# Side-chain replacements in a minibinder against a DUF2203 family protein

The target is a DUF2203 family protein from Acidobacteriota.

Target sequence: MPQRNPNQQKPRIFTLEEARQLVPWLMEASREAEARVFEIQQKAKDTRGAQTRSQRIIQYWAETVTKLGAEPKQPFTVDFDSGKDYFCWEYPEEDIYFRHDYHLGYAGRYRIEDSE

Starting minibinder: DEEEEEENRAEVRRLTRRIRELAAEFVAAFAAGDPRAAEIQEEQFATYRRLASVARDIDDDDEIELVFALLRDMILDYLFAQMAQEEEEERRR

Modelled complex:
């Protein structure tokens, strides 16, 4: 079997169950990123330096989300392409409860029904 | 305090080593369908959270980068374990 980088060769289409399996990883990444950005902003005396450090943390978070095959949005919202719309997760939600159309974004979130 | 910071850096190194040990155990257990895989993963997360907490007291951009790089490594191990499990299931069919 050829060795493949999982996040470079597979389509980034998720079933709801596949996306839900990744929530624990998203929780860890988002918790750490949020805590560090909060601390940087809380202690800042130098606005430009704080902004630069915060942007670096957000970049690390986004890279981590991308490794999972998901799409990072505004910190700390993550979209999973389902093939027809997005499953949508936002820190600190404990699971994936919402989805939205491709063009409506976060504002168009609605609750996933049990039939999914 | 330089002595406290040296203790924190040593603890980060110890926890990093522990996480890598747990990663190897997890990959083997998960691929084999061993029910202990879930317990090992919980220990990975607990160890990671402790490492991140200690690293937060070290106000150093290199340590912050390490914290996220390590998480990305753990993710890659998880994804490879999933691929190995799928291959083993196909072989049994």
């Amino acid at each position: 079997m050829p060795q493949r980088n999982p996040n470079q060769q597979k389509p980034r289409i998720f079933t709801l169950e596949e996306a839900r399996q990744l929530v624990p990883w998203l929780m860890e990444a988002s918790r750490e990123a949020e805590a560090r950005v909060f601390e940087i902003q809380q202690k800042a005396k130098d606005t430009r330096g704080a902004q630069t450090r915060s942007q670096r943390i957000i970049q690390y978070w986004a890279e981590t989300v991308t490794k999972l095959g998901a799409e990072p949005k505004q910190p700390f919202t993550v979209d999973f392409d389902s093939g027809k719309d997005y499953f949508c997760w936002e820190y600190p939600e404990e699971d994936i409860y919402f989805r939205h159309d491709y063009h409506l974004g976060y504002a168009g979130r609605y609750r996933i029904e049990d039939s999914e | 305090d330089e002595e406290e910071e040296e203790e924190n850096r040593a603890e980060v190194r110890r926890l990093t080593r522990r996480i890598r040990e747990l990663a190897a155990e997890f990959v083997a257990a998960f691929a084999a369908g061993d029910p202990r895989a879930a317990e090992i993963q919980e220990e990975q997360f607990a160890t990671y959270r402790r490492l991140a907490s200690v690293a937060r007291d070290i106000d150093d951009d290199d340590e912050i980068e390490l914290v996220f790089a390590l998480l990305r490594d753990m993710i890659l191990d998880y994804l490879f374990a999933q691929m190995a499990q799928e291959e083993e299931e196909e072989r049994r069919r």

All structures here are computed, and every statement about binding rests on a prediction of the interface, not on a measurement.

## F45M+Y78H

The first candidate, F45M+Y78H, decreases predicted affinity relative to the starting design. In the binder's second helix, Phe45 lies against target Pro24, Trp25 and Glu28, whereas Met45 keeps only the latter two. In the third helix, His78 touches target Trp25 as Tyr78 does, and binder Leu79 picks up target Leu22. Less aromatic surface around Trp25 may explain the decrease, but either replacement could be responsible.

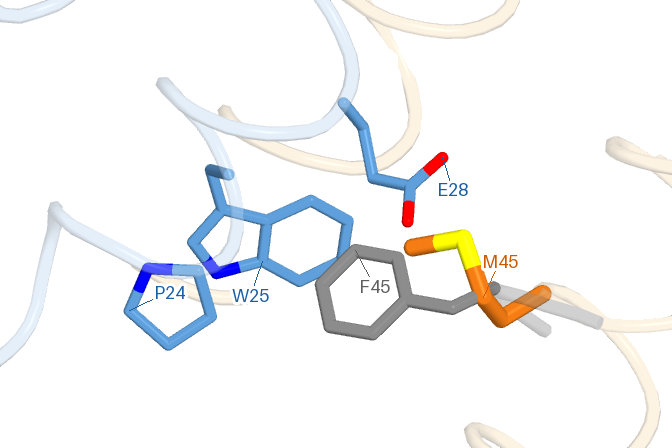
Close-up of F45M with target Pro24, Trp25 and Glu28, showing the old side chain in gray, the new one in orange and the target's residues in blue. Only one of the repeated predictions is pictured each time, with dashes for its possible hydrogen bonds; the description keeps to bonds found in a majority of the models.

## A55L+L79K

Predicted affinity decreases with A55L+L79K. Position 55, in the second helix, only grazes target Arg36 as either alanine or leucine. In the third helix, Lys79 gives up the leucine's contact with target Pro6 and hydrogen-bonds to the backbone of target Lys67, while binder Gln82 loses its hydrogen bond to target Gln21. The new polar contact may not repay these losses.

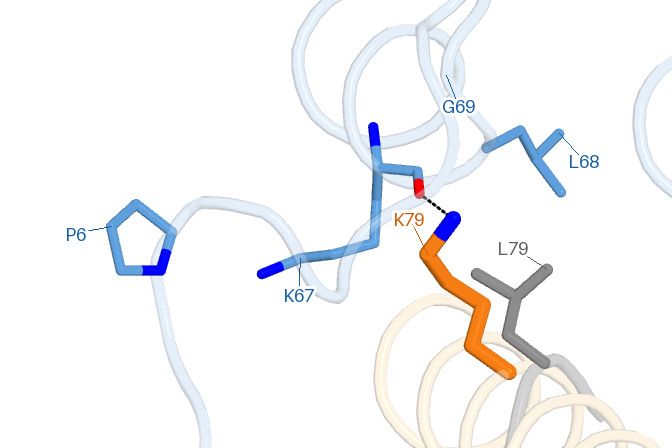
L79K with target Pro6, Lys67, Leu68 and Gly69.

## R72L

R72L causes a large decrease in predicted affinity, and the candidate cannot be placed reliably on the target. Arg72, in the binder's third helix, forms a salt bridge with target Glu63, hydrogen-bonds to the backbone of Tyr60 and rests against Thr64. Leucine can make neither polar interaction, which suggests that this patch needs a polar partner.

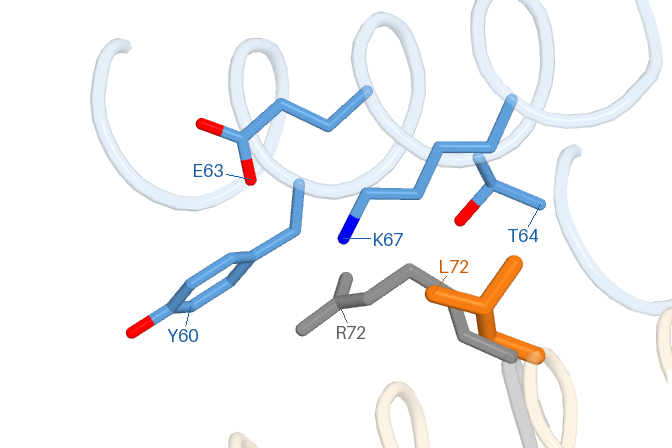
R72L with target Tyr60, Glu63, Thr64 and Lys67.

## Q41Y+M83V

With Q41Y+M83V, predicted affinity decreases sharply and no dependable binding pose emerges. Originally, Gln41 in the second helix just brushes target Trp25, and Met83 in the third leans on Pro6 in a target loop. Tyrosine might crowd the first site, and the short, branched valine might fall short of the second, but these possibilities cannot be separated.

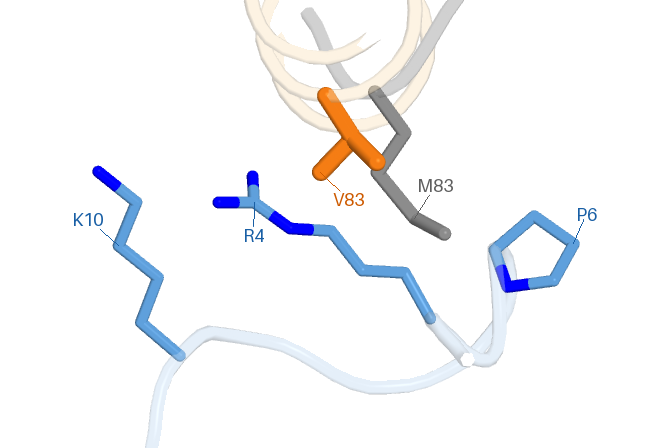
M83V with target Arg4, Pro6 and Lys10.

## F45Y

Predicted affinity decreases greatly for F45Y. The added hydroxyl hydrogen-bonds to target Glu28, and the ring stays against Trp25 but leaves Pro24. Binder Arg49 also stops packing against Glu28, and binder Arg72 loses its salt bridge to target Glu63. The site appears to value the close fit of phenylalanine above an extra hydrogen bond.

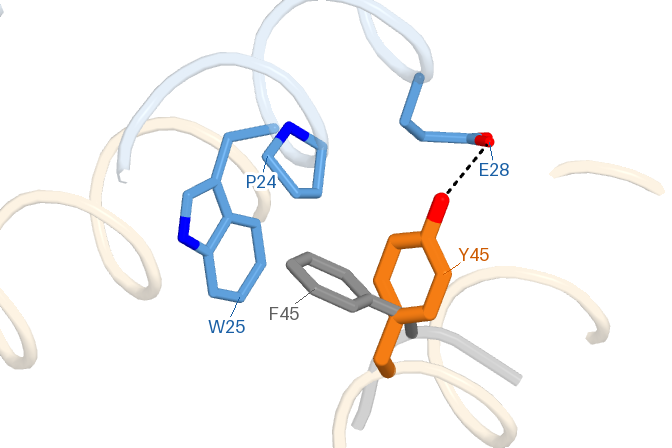
F45Y with target Pro24, Trp25 and Glu28.

## F68W

F68W increases predicted affinity, and this candidate becomes the best design so far. Phe68, in the binder's third helix, sits among target Glu32, Ala33, Ile57 and Tyr60. Trp68 lets go of Ile57, keeps the others and reaches target Ala29 and Trp61. The larger indole probably fills the space between these helical segments more completely, with the small alanines leaving it room.

Nearby contacts also rearrange. Asp59, in a binder loop, gains a salt bridge to target Arg36. Binder Ala52 loses its backbone hydrogen bond to that arginine, binder Asp61 its salt bridge to target Arg53, and binder Ile64 its contact with target Tyr60.

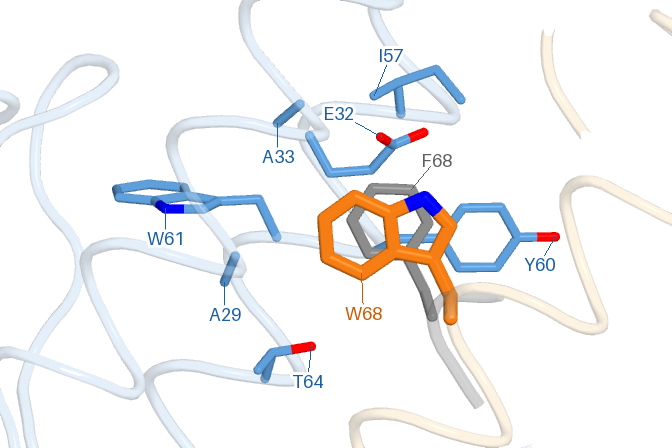
F68W with target Ala29, Glu32, Ala33, Ile57, Tyr60, Trp61 and Thr64.

## Y78L

Added to the F68W design, Y78L decreases predicted affinity substantially. Tyr78 lies against target Trp25, whereas Leu78 contacts target Leu22 instead. Other contacts appear, including binder Gln44 against Trp25 and a hydrogen bond from binder Gln82 to target Arg12, but they do not compensate. The broad tyrosine ring seems better suited to covering the indole.

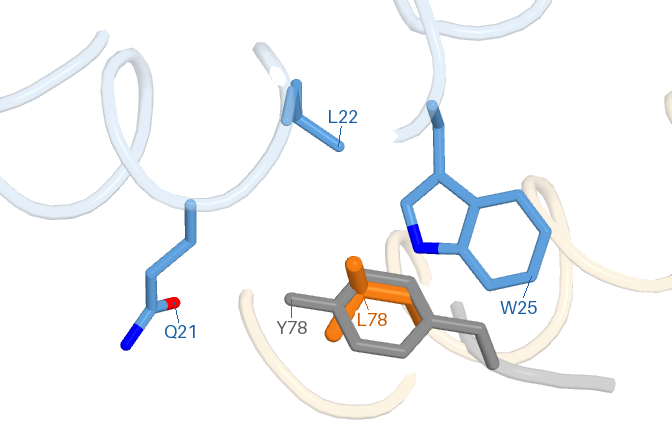
Y78L with target Gln21, Leu22 and Trp25.

## R49Q

For R49Q, predicted affinity decreases. Arg49, in the binder's second helix, forms a salt bridge with target Glu28 and lies along target Arg31 despite their shared positive charge. Gln49 removes that repulsion and still touches Glu28, through a neutral hydrogen bond. The salt bridge and the longer side chain apparently contribute more than the repulsion costs.

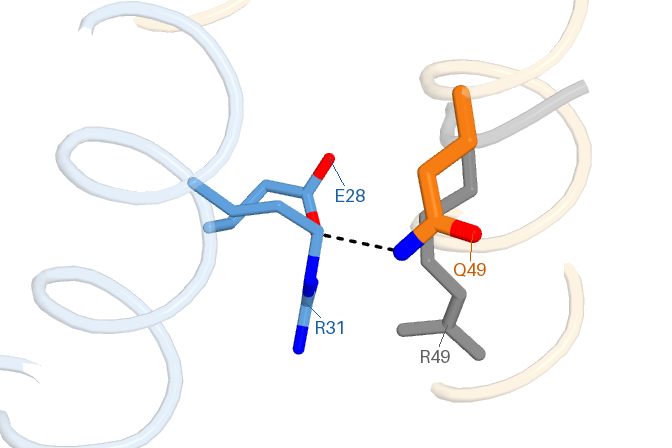
R49Q with target Glu28 and Arg31.

## F45A

A large decrease in predicted affinity follows F45A. Alanine's methyl group reaches neither target Pro24 nor Trp25 and scarcely meets Glu28. Although binder Arg72 regains a salt bridge to target Glu63, the missing ring probably leaves too much nonpolar surface uncovered.

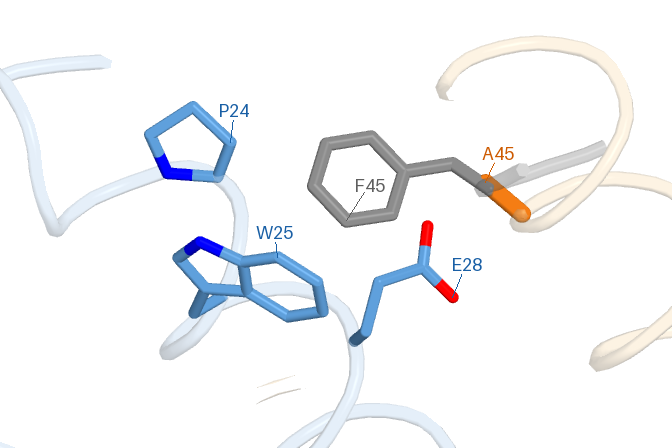
F45A with target Pro24, Trp25 and Glu28.

## R49Q+A52Q

R49Q+A52Q decreases predicted affinity steeply and leaves the binding pose unresolved. Besides removing the salt bridge to target Glu28, it enlarges binder Ala52, which lightly touches target Glu32 from the second helix. Because R49Q alone is less damaging, Gln52 seems to add a penalty of its own, perhaps by crowding a spot where the helices approach closely.

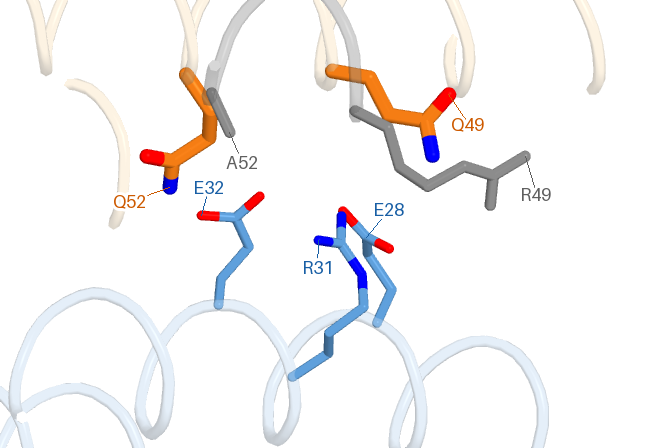
R49Q+A52Q with target Glu28, Arg31 and Glu32.

## D61S

Predicted affinity decreases markedly with D61S. Asp61, early in the binder's third helix, forms a salt bridge with target Arg56, while the shorter, neutral serine makes no lasting contact with the target. Negative charge probably suits this region, where target Arg36 and Arg53 are also close to the binder.

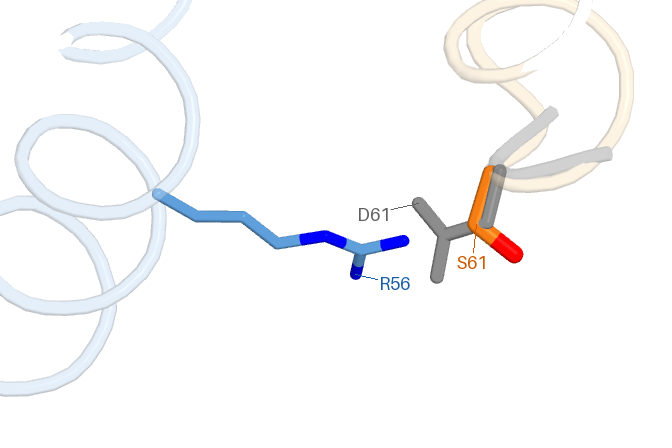
D61S with target Arg56.

## Q44L+R72D

With Q44L+R72D, predicted affinity increases, and both replacements join F68W in the best design so far. Position 44, in the second helix, has no persistent target contact before or after. In the F68W design, Arg72 only skims target Tyr60, Glu63, Thr64 and Lys67. Asp72 hydrogen-bonds to Thr64 and forms a salt bridge with Lys67, so the charge reversal plausibly gives this polar patch a better partner. Leu44 may nevertheless contribute indirectly, as neither replacement is tested alone.

Elsewhere, Phe26 in the binder's first helix comes to rest on target Trp25, and binder Arg56 on target Glu32. Binder Asp61 loses its salt bridge to target Arg56, so that bridge alone may not explain the D61S result.

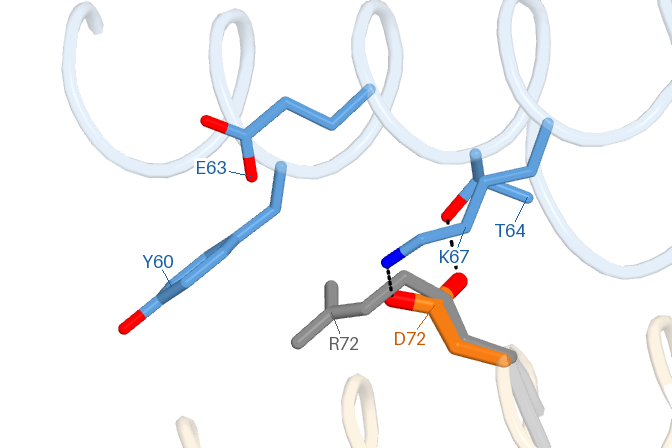
R72D with target Tyr60, Glu63, Thr64 and Lys67.

## E6A

E6A leaves predicted affinity essentially unchanged and is not carried forward. Neither glutamate nor alanine at this position in the binder's first helix holds a contact with the target, consistent with a site outside the interface.

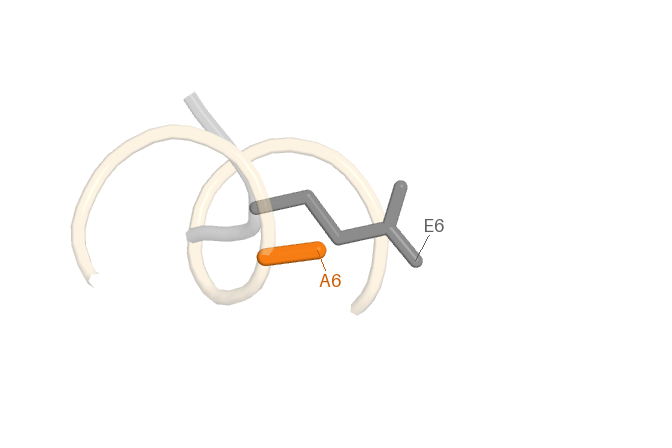
E6A, with no target residue near enough to be drawn.

## E65D+M74F

Predicted affinity decreases strongly for E65D+M74F, both in the third helix. Glu65 hardly reaches target Tyr60, whereas Asp65 packs against it, hydrogen-bonds to it and forms a salt bridge with target Arg56. Phe74, like Met74, touches target Trp25. However, binder Phe26 loses target Trp25, binder Arg56 stops packing against target Glu32, and binder Asp72 loses its hydrogen bond to target Thr64. One or both replacements may shift the binder enough to outweigh the local gains.

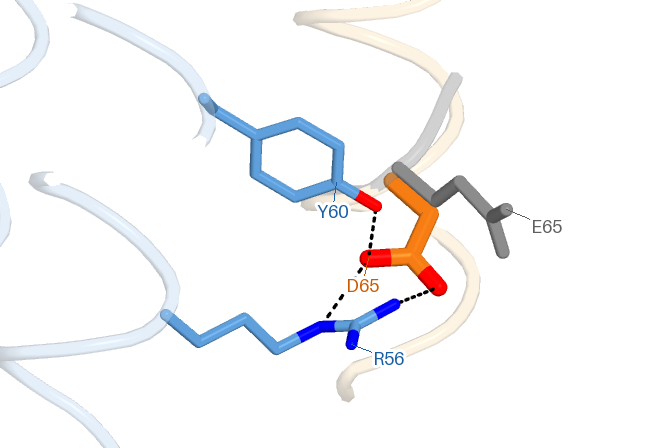
E65D with target Arg56 and Tyr60.

## F45Y+D72K

The F45Y+D72K candidate shows a large decrease in predicted affinity, and its position on the target is uncertain. Lys72 would put a positive charge beside target Lys67, in place of the aspartate's salt bridge. Yet F45Y is already very unfavorable alone in the starting design, so the cost of the lysine cannot be read from this pair.

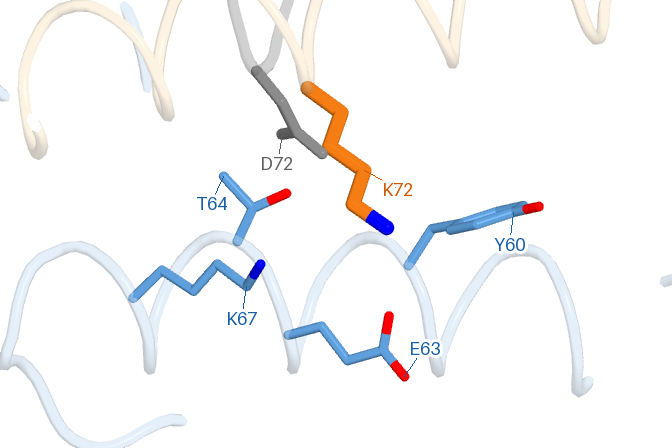
D72K with target Tyr60, Glu63, Thr64 and Lys67.

## L71F

Predicted affinity stays about the same with L71F, and leucine is retained. From the third helix, Leu71 contacts target Trp25, Ala29 and Thr64, and Phe71 keeps these and adds Glu28. Binder Asp61 gains salt bridges to target Arg36 and Arg53, while binder Val67 loses target Glu32. The site seems to accept either hydrophobic side chain, with no clear reward for extra bulk.

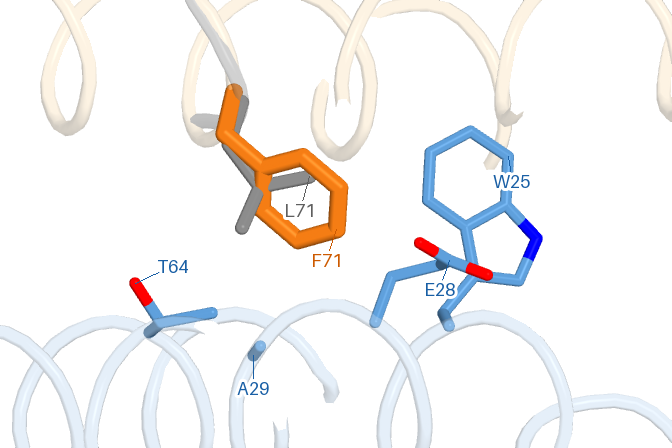
L71F with target Trp25, Glu28, Ala29 and Thr64.

## F45I

F45I decreases predicted affinity by a wide margin. Ile45 still meets target Pro24 and Glu28 but misses Trp25. Binder Phe26 and Leu71 also lose that tryptophan, although binder Gln41 now touches it and binder Tyr78 gains target Leu22. Hydrophobicity alone appears insufficient: a branched side chain probably cannot support the cluster around Trp25 as a flat phenyl ring does.

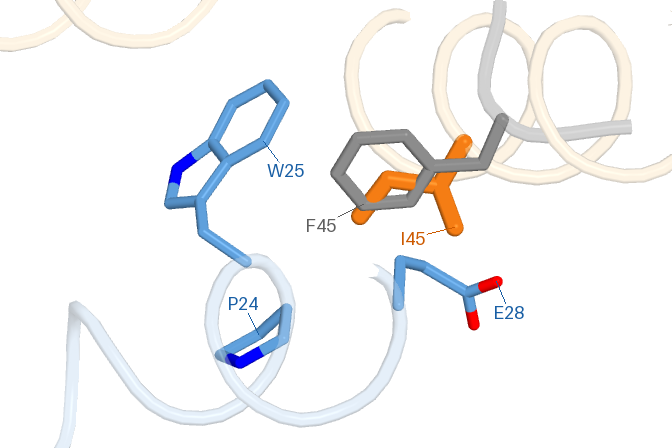
F45I with target Pro24, Trp25 and Glu28.

## F45H+V67R

For F45H+V67R, the decrease in predicted affinity is large. His45 keeps the phenylalanine's contacts with target Pro24, Trp25 and Glu28, but with a smaller, more polar ring. In the third helix, Arg67 trades the valine's packing against target Glu32 for a salt bridge, and brings positive charge near target Arg36. Binder Ala52 and Arg56 both lose Glu32, so the new salt bridge seems merely to displace an existing one. Either replacement could account for the decrease.

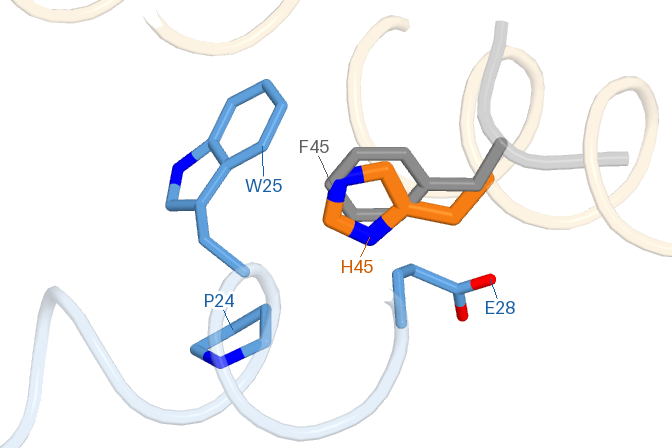
F45H with target Pro24, Trp25 and Glu28.

## R49M+I64V

R49M+I64V decreases predicted affinity severely, with no trustworthy pose for the complex. Methionine is long but uncharged, so it cannot reproduce the salt bridge from binder Arg49 to target Glu28. Valine shortens Ile64, which rests against target Arg36 from the third helix. The result agrees with a need for charge at position 49, though Val64 may share the responsibility.

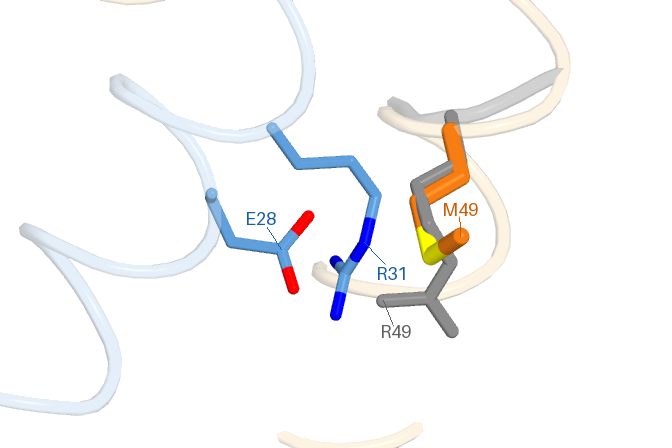
R49M laid onto the earlier design's pose, with target Glu28 and Arg31.

## The resulting design

The best design overall carries Q44L+F68W+R72D. Its predicted affinity is far higher than that of the starting design, and its interface is modelled with confidence.

Final sequence: DEEEEEENRAEVRRLTRRIRELAAEFVAAFAAGDPRAAEIQEELFATYRRLASVARDIDDDDEIELVWALLDDMILDYLFAQMAQEEEEERRR

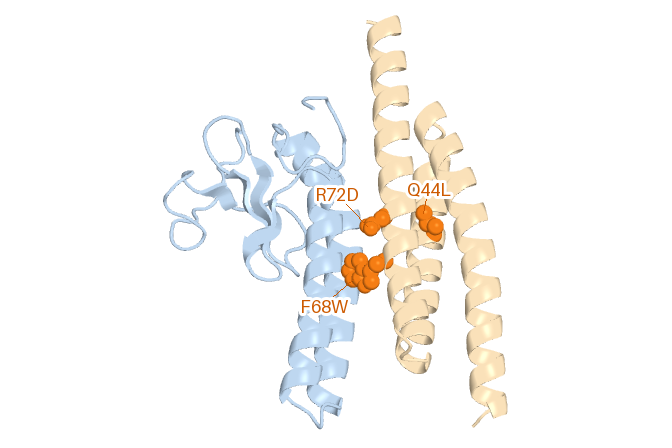
The whole final complex, with the target in pale blue, the binder in pale orange and the side chains that differ from the start as orange spheres.

## What the predictions favor

The predictions favor a hydrophobic cluster around target Trp25, formed by binder Phe26, Phe45, Leu71, Met74, Ile75 and Tyr78. Position 45 looks especially selective, since every candidate without its phenylalanine has lower predicted affinity. Tyrosine is preferred at 78, while 71 accepts leucine or phenylalanine. At a second hydrophobic site, lined by target Ala29, Ala33, Tyr60 and Trp61, tryptophan at binder position 68 is favored over phenylalanine.

Around these sites, the predictions favor complementary charges. Binder Arg49 pairs with target Glu28, binder Arg56 with target Glu32 and Glu39, and binder Asp59 with target Arg36 and Arg53. Aspartate is preferred to serine at 61, despite lacking a steady contact in the final model. Position 72 appears to need a polar side chain, and aspartate, introduced together with Leu44, engages target Thr64 and Lys67.

The changes to avoid are shrinking the aromatic side chains beside target Trp25, neutralizing binder positions 49, 61 or 72, and probably enlarging binder Ala52. A new hydrogen bond or salt bridge is not expected to help if it disturbs the packing already in place.